Designing a helical minibinder against a MarR-type HTH protein

This site asks a binder to cover a small nonpolar patch while accommodating a rim of arginines, histidines and glutamate. Opposite charges sit close together there, so a side chain that attracts one neighbour can repel the next. The target is an HTH MarR-type domain-containing protein from Actinomycetes, and the binder is an 80-residue helical miniprotein. All structures and outcomes here are computed, and none has been measured.

Target sequence: MNDPYGGAHPVAERSDNIGHMTLLAIDQRIGNHLKRAEQELMAAKTAALRPFDLNVPQYTLLLVVAQEPGLSGAELARRCLVTPQTMSSVLRTLESRELVKREPHPVHSHVHEVRLTRKARELLNDADRAACEVELRLGAAFSEEESRLLLDLLGRCTATLTEITAEQRTRMRG

Starting binder: SDEERRDYLEFLIEFFFDAADRLEEARRSGADPDEIEELLDELRDAYFEIVELIEDDEDEDDEFWEDYEEVTRRYRALAA

Here is the predicted structure of the unmutated complex.
Amino acid sequence: MNDPYGGAHPVAERSDNIGHMTLLAIDQRIGNHLKRAEQELMAAKTAALRPFDLNVPQYTLLLVVAQEPGLSGAELARRCLVTPQTMSSVLRTLESRELVKREPHPVHSHVHEVRLTRKARELLNDADRAACEVELRLGAAFSEEESRLLLDLLGRCTATLTEITAEQRTRMRG
Amino acid sequence: SDEERRDYLEFLIEFFFDAADRLEEARRSGADPDEIEELLDELRDAYFEIVELIEDDEDEDDEFWEDYEEVTRRYRALAA
């Protein structure tokens, strides 16, 4: 039975020799397209944040602190998916700019709660508007139906990749 | 700088105690073994880096001695 849809087939069947370039052309890889889109998104956000003298990690930290005041530096490092060294450096920079303050935790004497200053709330309001404008302009390239589908498809990418890494982790333990 | 090193050490001690608290809670609640192992790895990494920073300090700063003793006590109790 012929393929009634006439689509291109994966290259994997035609590439038995590992001495050739690859089993799947680069422009056909979902992962390559995701990486390119993410890189362009990061570049756009970086440019949008430049007038505020913020990079994306600093902006992200300020946004998280605004949404959940009083988190410790450790909680922030985990929430922002950065190393302790990176978080310590970001917090020191933002504190020196009077954008965050650290206050002793009421129960845990060796822990500090991180909160925004009023200066930071004012700065973040404008910076967030600029960063959100990037997202709004990106979204305007799609219909509502296309946006819903895109978010669903990206969610499936995330779920599938998470499963793959979990399987690889199990295999490495075994 | 000395001030940057002190700030990082303070942060790292906080990170250690947070990991220790989370590990205790994860064990009490019967969490996923992978989560427990990740918390143990965080605890170990933080502990040994704290030790290196304190031992490499030119002034052998007394400021952190009490924290160092408590970090060591918790580590020995949790990383058995």

The starting binder docks mainly through helix 1. Its Phe11 rests against target Gly73, Pro84, Met87, Ser88 and Leu91, and its Glu14 hydrogen-bonds to target His112. Binder Asp18 and, from helix 2, Glu42 form salt bridges with target Arg78. Each design is made from, and compared with, the best so far, which I call the incumbent.

1. Note on E4R, E14Q and D18N: together they greatly weaken predicted affinity. In the incumbent, these helix 1 positions meet target Arg92, His112 and Arg78, respectively. The replacements neutralize two carboxylates and put a positive charge near Arg92, and the binder can no longer be placed reliably. Lost charge complementarity is plausible, though no single replacement can be blamed.

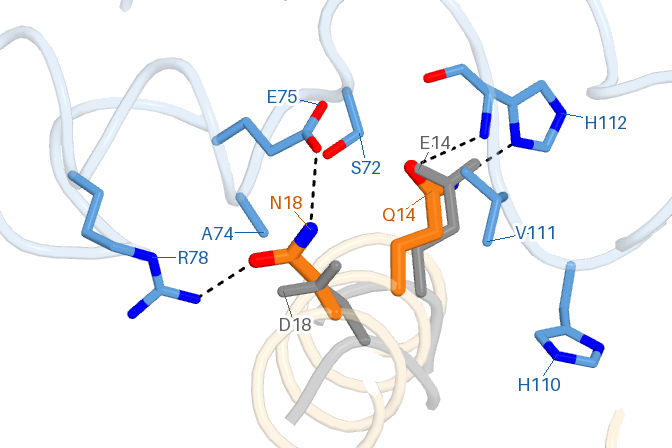
E14Q and D18N near target Arg78 and His112, with old side chains in gray, new ones in orange and target residues in blue. Dashes in these pictures mark polar contacts in a single prediction; a bond that most other predictions lack is treated as absent in the text.

2. The F11H, F17E and D18Y changes seem to hurt badly in the prediction. A polar histidine replaces the binder's ring on the nonpolar patch, glutamate replaces its ring against target His110, and a bulky tyrosine replaces its aspartate beside target Ala74. Any of these could spoil the fit, but the docking is too uncertain to show new contacts.

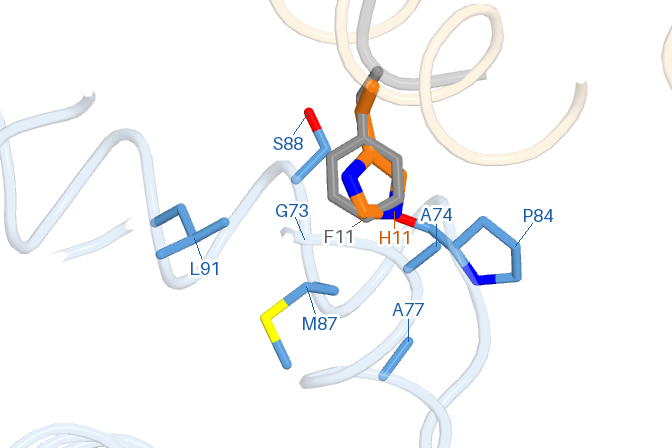
F11H among target Gly73, Pro84, Met87 and Leu91.

3. Per the model, F11Y, L12E and E37F probably lower affinity sharply. Binder Leu12 only grazes target Pro84, and Glu37 on helix 2 has no lasting partner, whereas Phe11 is central. No dependable complex emerges. Burying a tyrosine hydroxyl may be costly, as may a new charge beside the nonpolar patch.

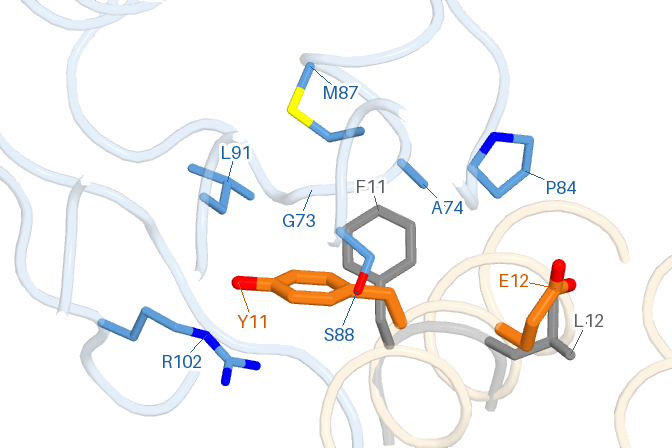
F11Y and L12E with target Pro84, Met87, Leu91 and Arg102.

4. E3Q, E14V and D18E greatly weaken predicted affinity. Binder Glu3 merely brushes target Arg92, but valine at 14 cannot reproduce glutamate's side-chain hydrogen bonds to target His112. Position 18 keeps its charge and gains length, which might crowd target Ala74 or Glu75. The binding geometry is unresolved, so these remain inferences.

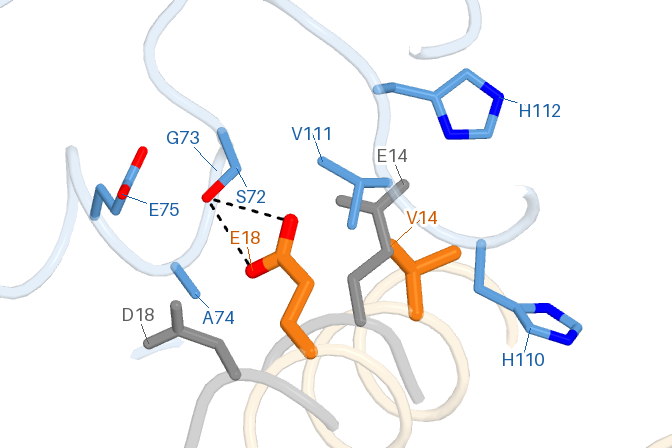
D18E and E14V beside target Ala74, Glu75, Val111 and His112.

5. The D21N, R22M and E37V changes seem to help predicted binding. Binder Met22 keeps the contact with target Arg78 without placing two positive charges together, a likely benefit. Asn21 lies more fully against target His108 than aspartate does, and Val37 skims target Arg173, while binder Glu14 loses its contact with target His110. The contributions cannot be separated, and all three replacements carry forward in the new incumbent.

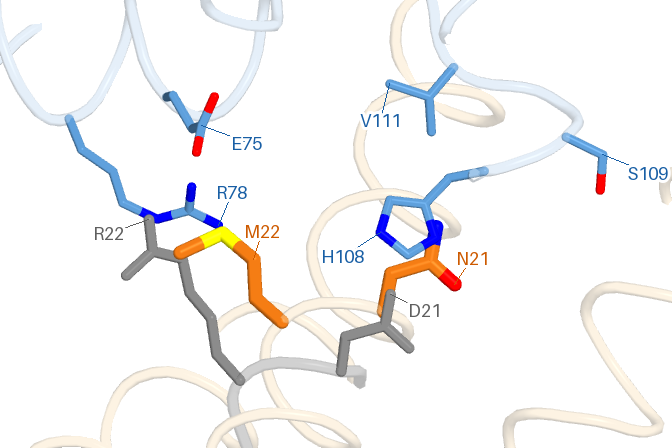
R22M and D21N near target Glu75, Arg78 and His108.

6. Per the model, F17H, N21H and D34N probably do not alter affinity. The binder's new histidines preserve the contacts with target His110 and His108. Asn34 gives up a salt bridge to target Arg173, while binder Glu70 on helix 3 gains a hydrogen bond to His110. These effects may be small or may cancel, and the incumbent stays.

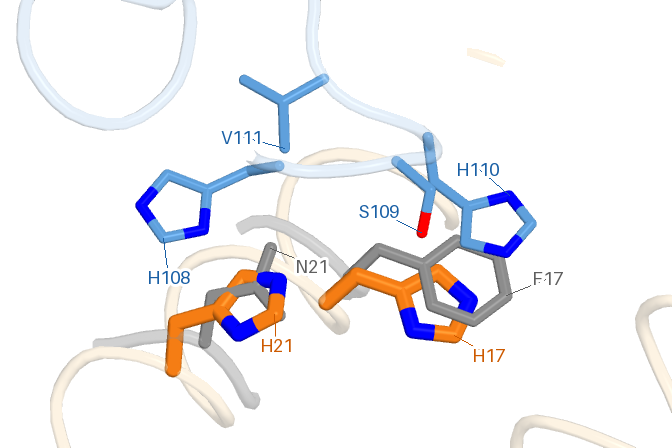
N21H and F17H alongside target His108 and His110.

7. Note on F11L, L12V and E42Q: they weaken predicted affinity. Both helix 1 replacements stay nonpolar but shrink, perhaps covering the patch around target Pro84 less well. On helix 2, glutamine cannot supply Glu42's salt bridge to target Arg78. The model finds no trustworthy placement, leaving both explanations open.

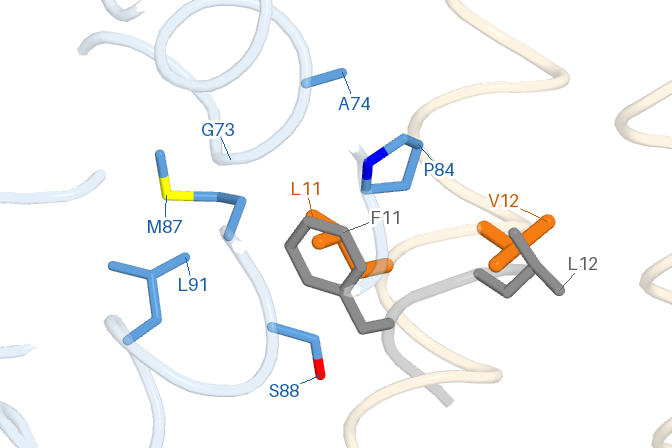
F11L and L12V with target Pro84, Met87 and Leu91.

8. The E42K change seems to hurt computed binding. Binder Glu42 pairs with target Arg78, whereas lysine finds no stable partner. Binder Asp18 also loses its bridge to Arg78 and Phe11 loses target Leu91, although binder Asp67 gains a hydrogen bond to target His110. As a lone replacement, this is good evidence that position 42 prefers an acid to a base, presumably because it faces arginine.

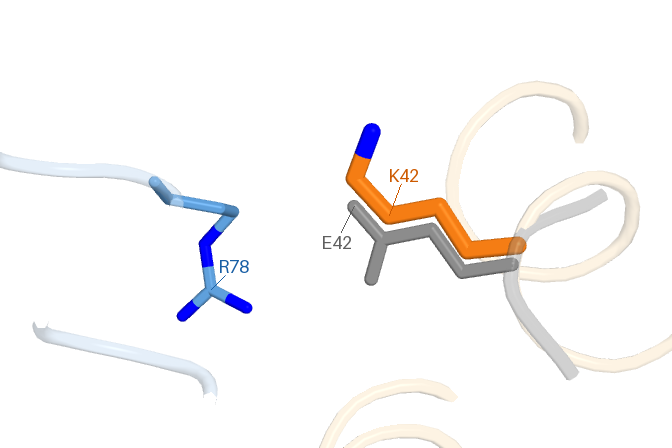
E42K beside target Arg78.

9. Per the model, D7L, E14R and E70R probably lower affinity. In the incumbent, Asp7 pairs with target Arg92, Glu14 pairs with target Arg102 while hydrogen-bonding to His112, and Glu70 grazes target His110. The binder now docks differently, with none of the new residues holding a contact. An arginine at 14 would plausibly be repelled by Arg102, and it cannot accept hydrogen bonds as glutamate does.

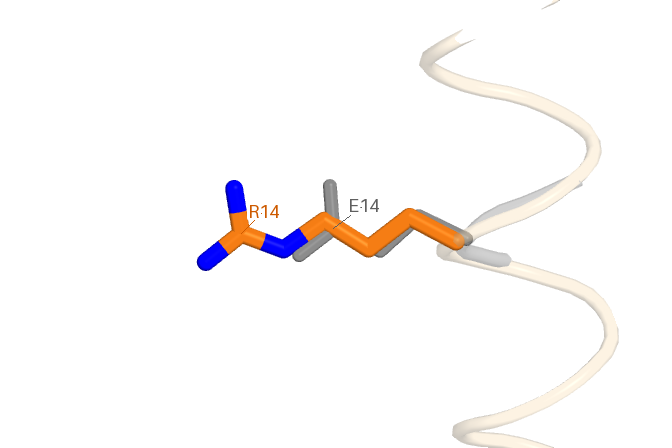
E14R, with the old binder superimposed on the new pose and no target residue near enough to draw.

10. F15Y, F17H and M22E leave predicted affinity about as it is. Binder Tyr15 keeps the contacts with target Ala74 and Pro84, and His17 still meets target His110, to which binder Glu70 gains a hydrogen bond. Glu22 forms a salt bridge with target Arg78 but also approaches target Glu75, so attraction and repulsion may offset each other. The replacements are not kept.

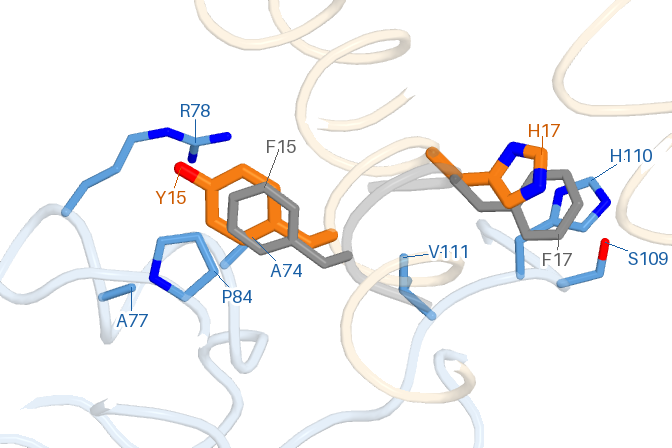
F15Y and F17H with target Ala74, Pro84 and His110.

11. The D7E, N21T and E70T changes seem to hurt in the prediction. Although it keeps the charge, binder Glu7 loses the salt bridge to target Arg92, suggesting that side-chain length matters too. Thr21 retains only a glancing contact with target His108, and Thr70 loses a faint one with target His110. Several small losses may be adding up.

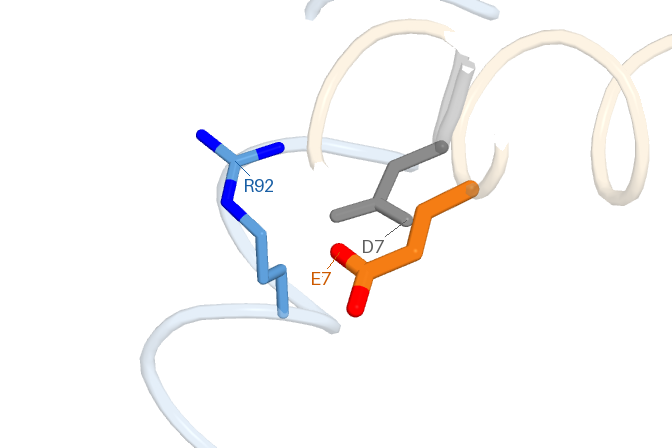
D7E next to target Arg92.

12. Per the model, E14K, F17W and N21D probably lower affinity. The binder shifts to another pose, and these positions lose their hold on target Arg102 and the stretch from His108 to His112. Both designs with a positive residue at 14 dock differently, which points toward that charge reversal, though neither isolates it.

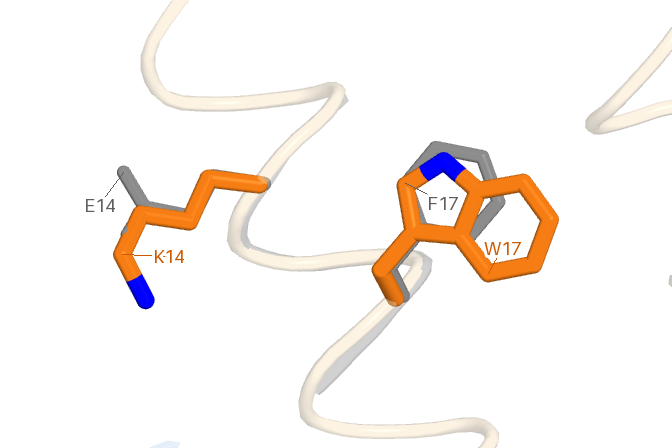
E14K and F17W, with the old binder overlaid on the new pose and no target residue within drawing range.

13. Note on E3A, L12Y and D67N: they weaken predicted affinity. Binder Tyr12 reaches target Pro84 and Gln85, making more contact than leucine, and Asn67 remains marginal at target His110. However, Ala3 drops the incumbent's salt bridge to target Arg92, and binder Asp34 loses its bridge to target Arg173. The added packing apparently does not compensate.

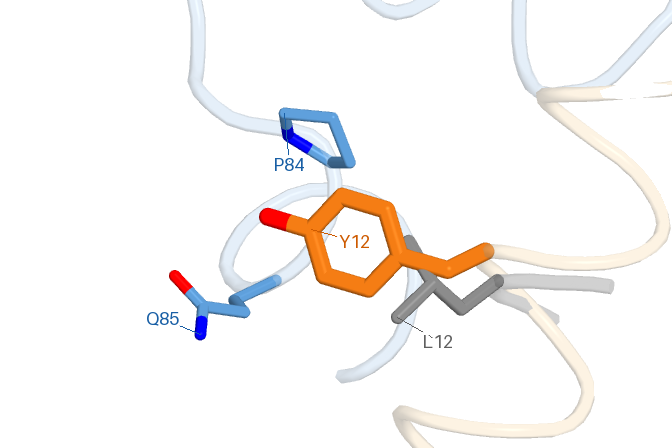
L12Y beside target Pro84 and Gln85.

14. The E4D, Y8M and E42A changes seem to hurt predicted binding severely. They shorten the binder's acid at target Arg92, remove its ring against target Pro84 and Gln85, and delete a carboxylate paired with target Arg78. No reliable docking remains. The loss at 42 agrees with design 8, but the other replacements may contribute.

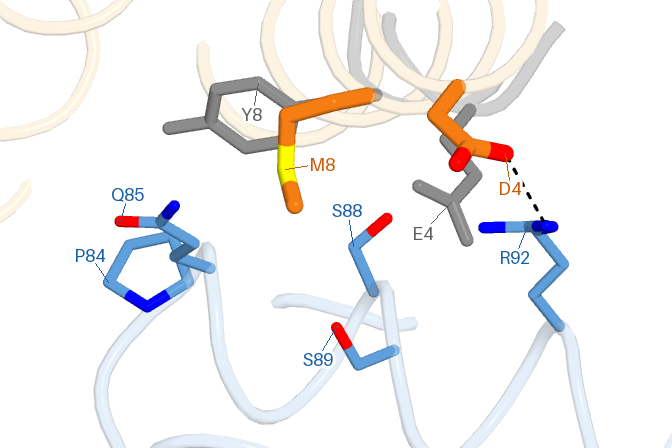
Y8M and E4D near target Pro84, Gln85 and Arg92.

15. Per the model, F11S, F15W and D34E probably lower affinity by a wide margin. Serine is too small and polar to cover the patch as binder Phe11 does, and tryptophan at 15 may be too large beside target Ala74 and Pro84. With the complex poorly defined, there is no telling whether binder Glu34 preserves the bridge to target Arg173.

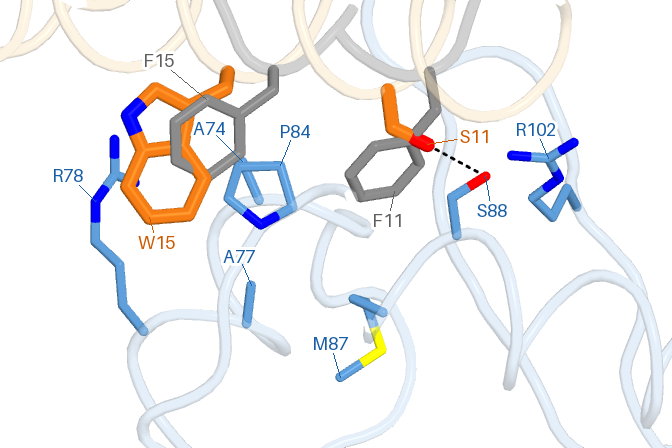
F11S and F15W among target Ala74, Pro84, Met87 and Ser88.

16. D18G greatly improves predicted affinity. Binder Asp18 bridges to target Arg78, but it also sits against target Ala74 and close to the like charge of Glu75. Glycine only brushes target Ala74 and Val111. Binder Met22 now reaches Ala74 and Glu75, and binder Glu38 pairs with Arg78, although Phe11 loses target Gly73. Removing the side chain probably relieves repulsion and lets the neighbours settle in. Space may matter as much as charge, since the designs with Asn, Tyr or Glu here fare poorly, albeit alongside other replacements. Gly18 joins the incumbent.

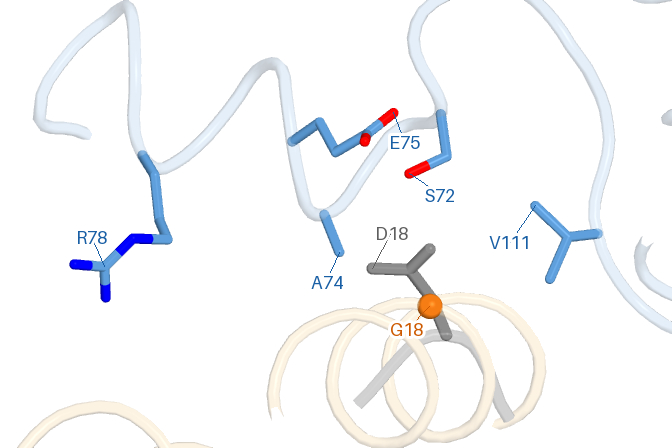
D18G with target Ala74, Glu75, Arg78 and Val111.

17. The A19L, D34N and L39T changes seem to help modelled binding. Binder Leu19 rests against target Ala74, which alanine hardly reaches, and Thr39 trades leucine's packing against target Arg78 for a hydrogen bond. Binder Phe15 gains target Gly73, and binder Glu38 now lies along Arg78. Position 34 has no persistent contact before or after, so the other two are the likelier contributors. All three carry forward.

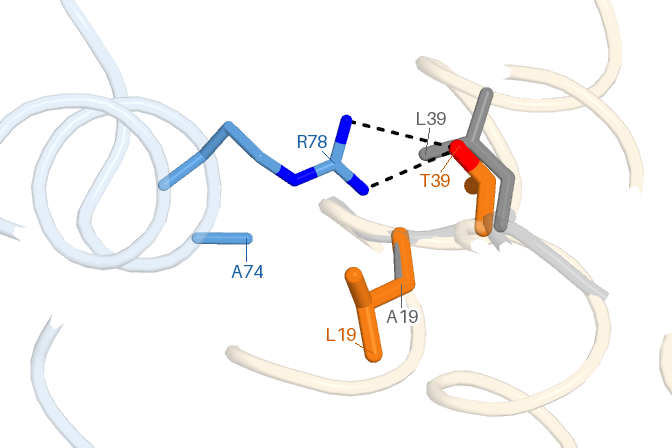
A19L and L39T beside target Ala74 and Arg78.

18. Per the model, F17H, M22Q and T39I probably lower affinity greatly. Binder His17 keeps target His110, as in earlier neutral designs. Gln22 hydrogen-bonds to target Arg78 but loses methionine's packing against it and Ala74, while Ile39 cannot make threonine's hydrogen bond. Binder Glu38 stops lying along Arg78 and gains a bridge to target Arg169. A disturbed fit around Arg78 is the likely cause, and the incumbent stays.

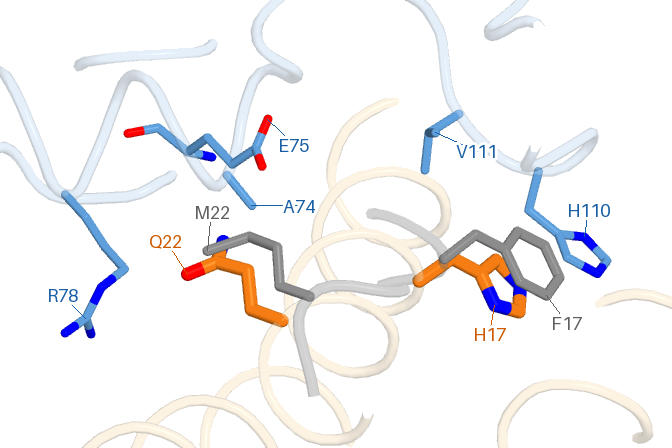
M22Q and F17H with target Ala74, Glu75, Arg78 and His110.

The overall best is design 17, which carries D18G, A19L, D21N, R22M, D34N, E37V and L39T. It is predicted to bind far better than the start, with a confidently modelled interface.

Final binder: SDEERRDYLEFLIEFFFGLANMLEEARRSGADPNEIVETLDELRDAYFEIVELIEDDEDEDDEFWEDYEEVTRRYRALAA

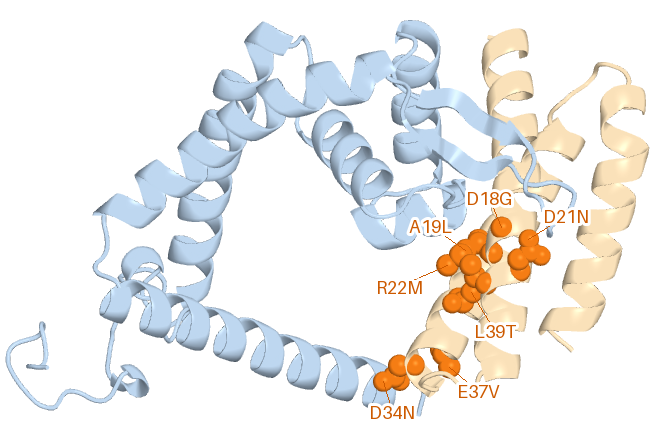
The final complex, with the target in pale blue, the binder in pale orange and side chains that differ from the start as orange spheres.

For this target, the predictions favor a binder helix with Phe11 on the patch formed by target Pro84, Met87 and Leu91, flanked by aromatic Tyr8 and Phe15. They also favor a glutamate at 14 to engage target Arg102 and His112. Every design that changes 11 or 14 loses ground, although always with other replacements present. Binder Phe17 and Asn21, facing the target's histidine loop, appear more forgiving and tolerate histidine.

Near target Ala74 and Glu75, the predictions favor glycine at binder position 18, with nonpolar Leu19 and Met22 beside it. Target Arg78 is best met from helix 2, by acidic Glu38 and Glu42 and the hydroxyl of Thr39. The things to avoid are positive charge at binder positions 14, 22 and 42, a smaller or more polar residue at 11, and bulk at 18, even when that side chain offers a salt bridge.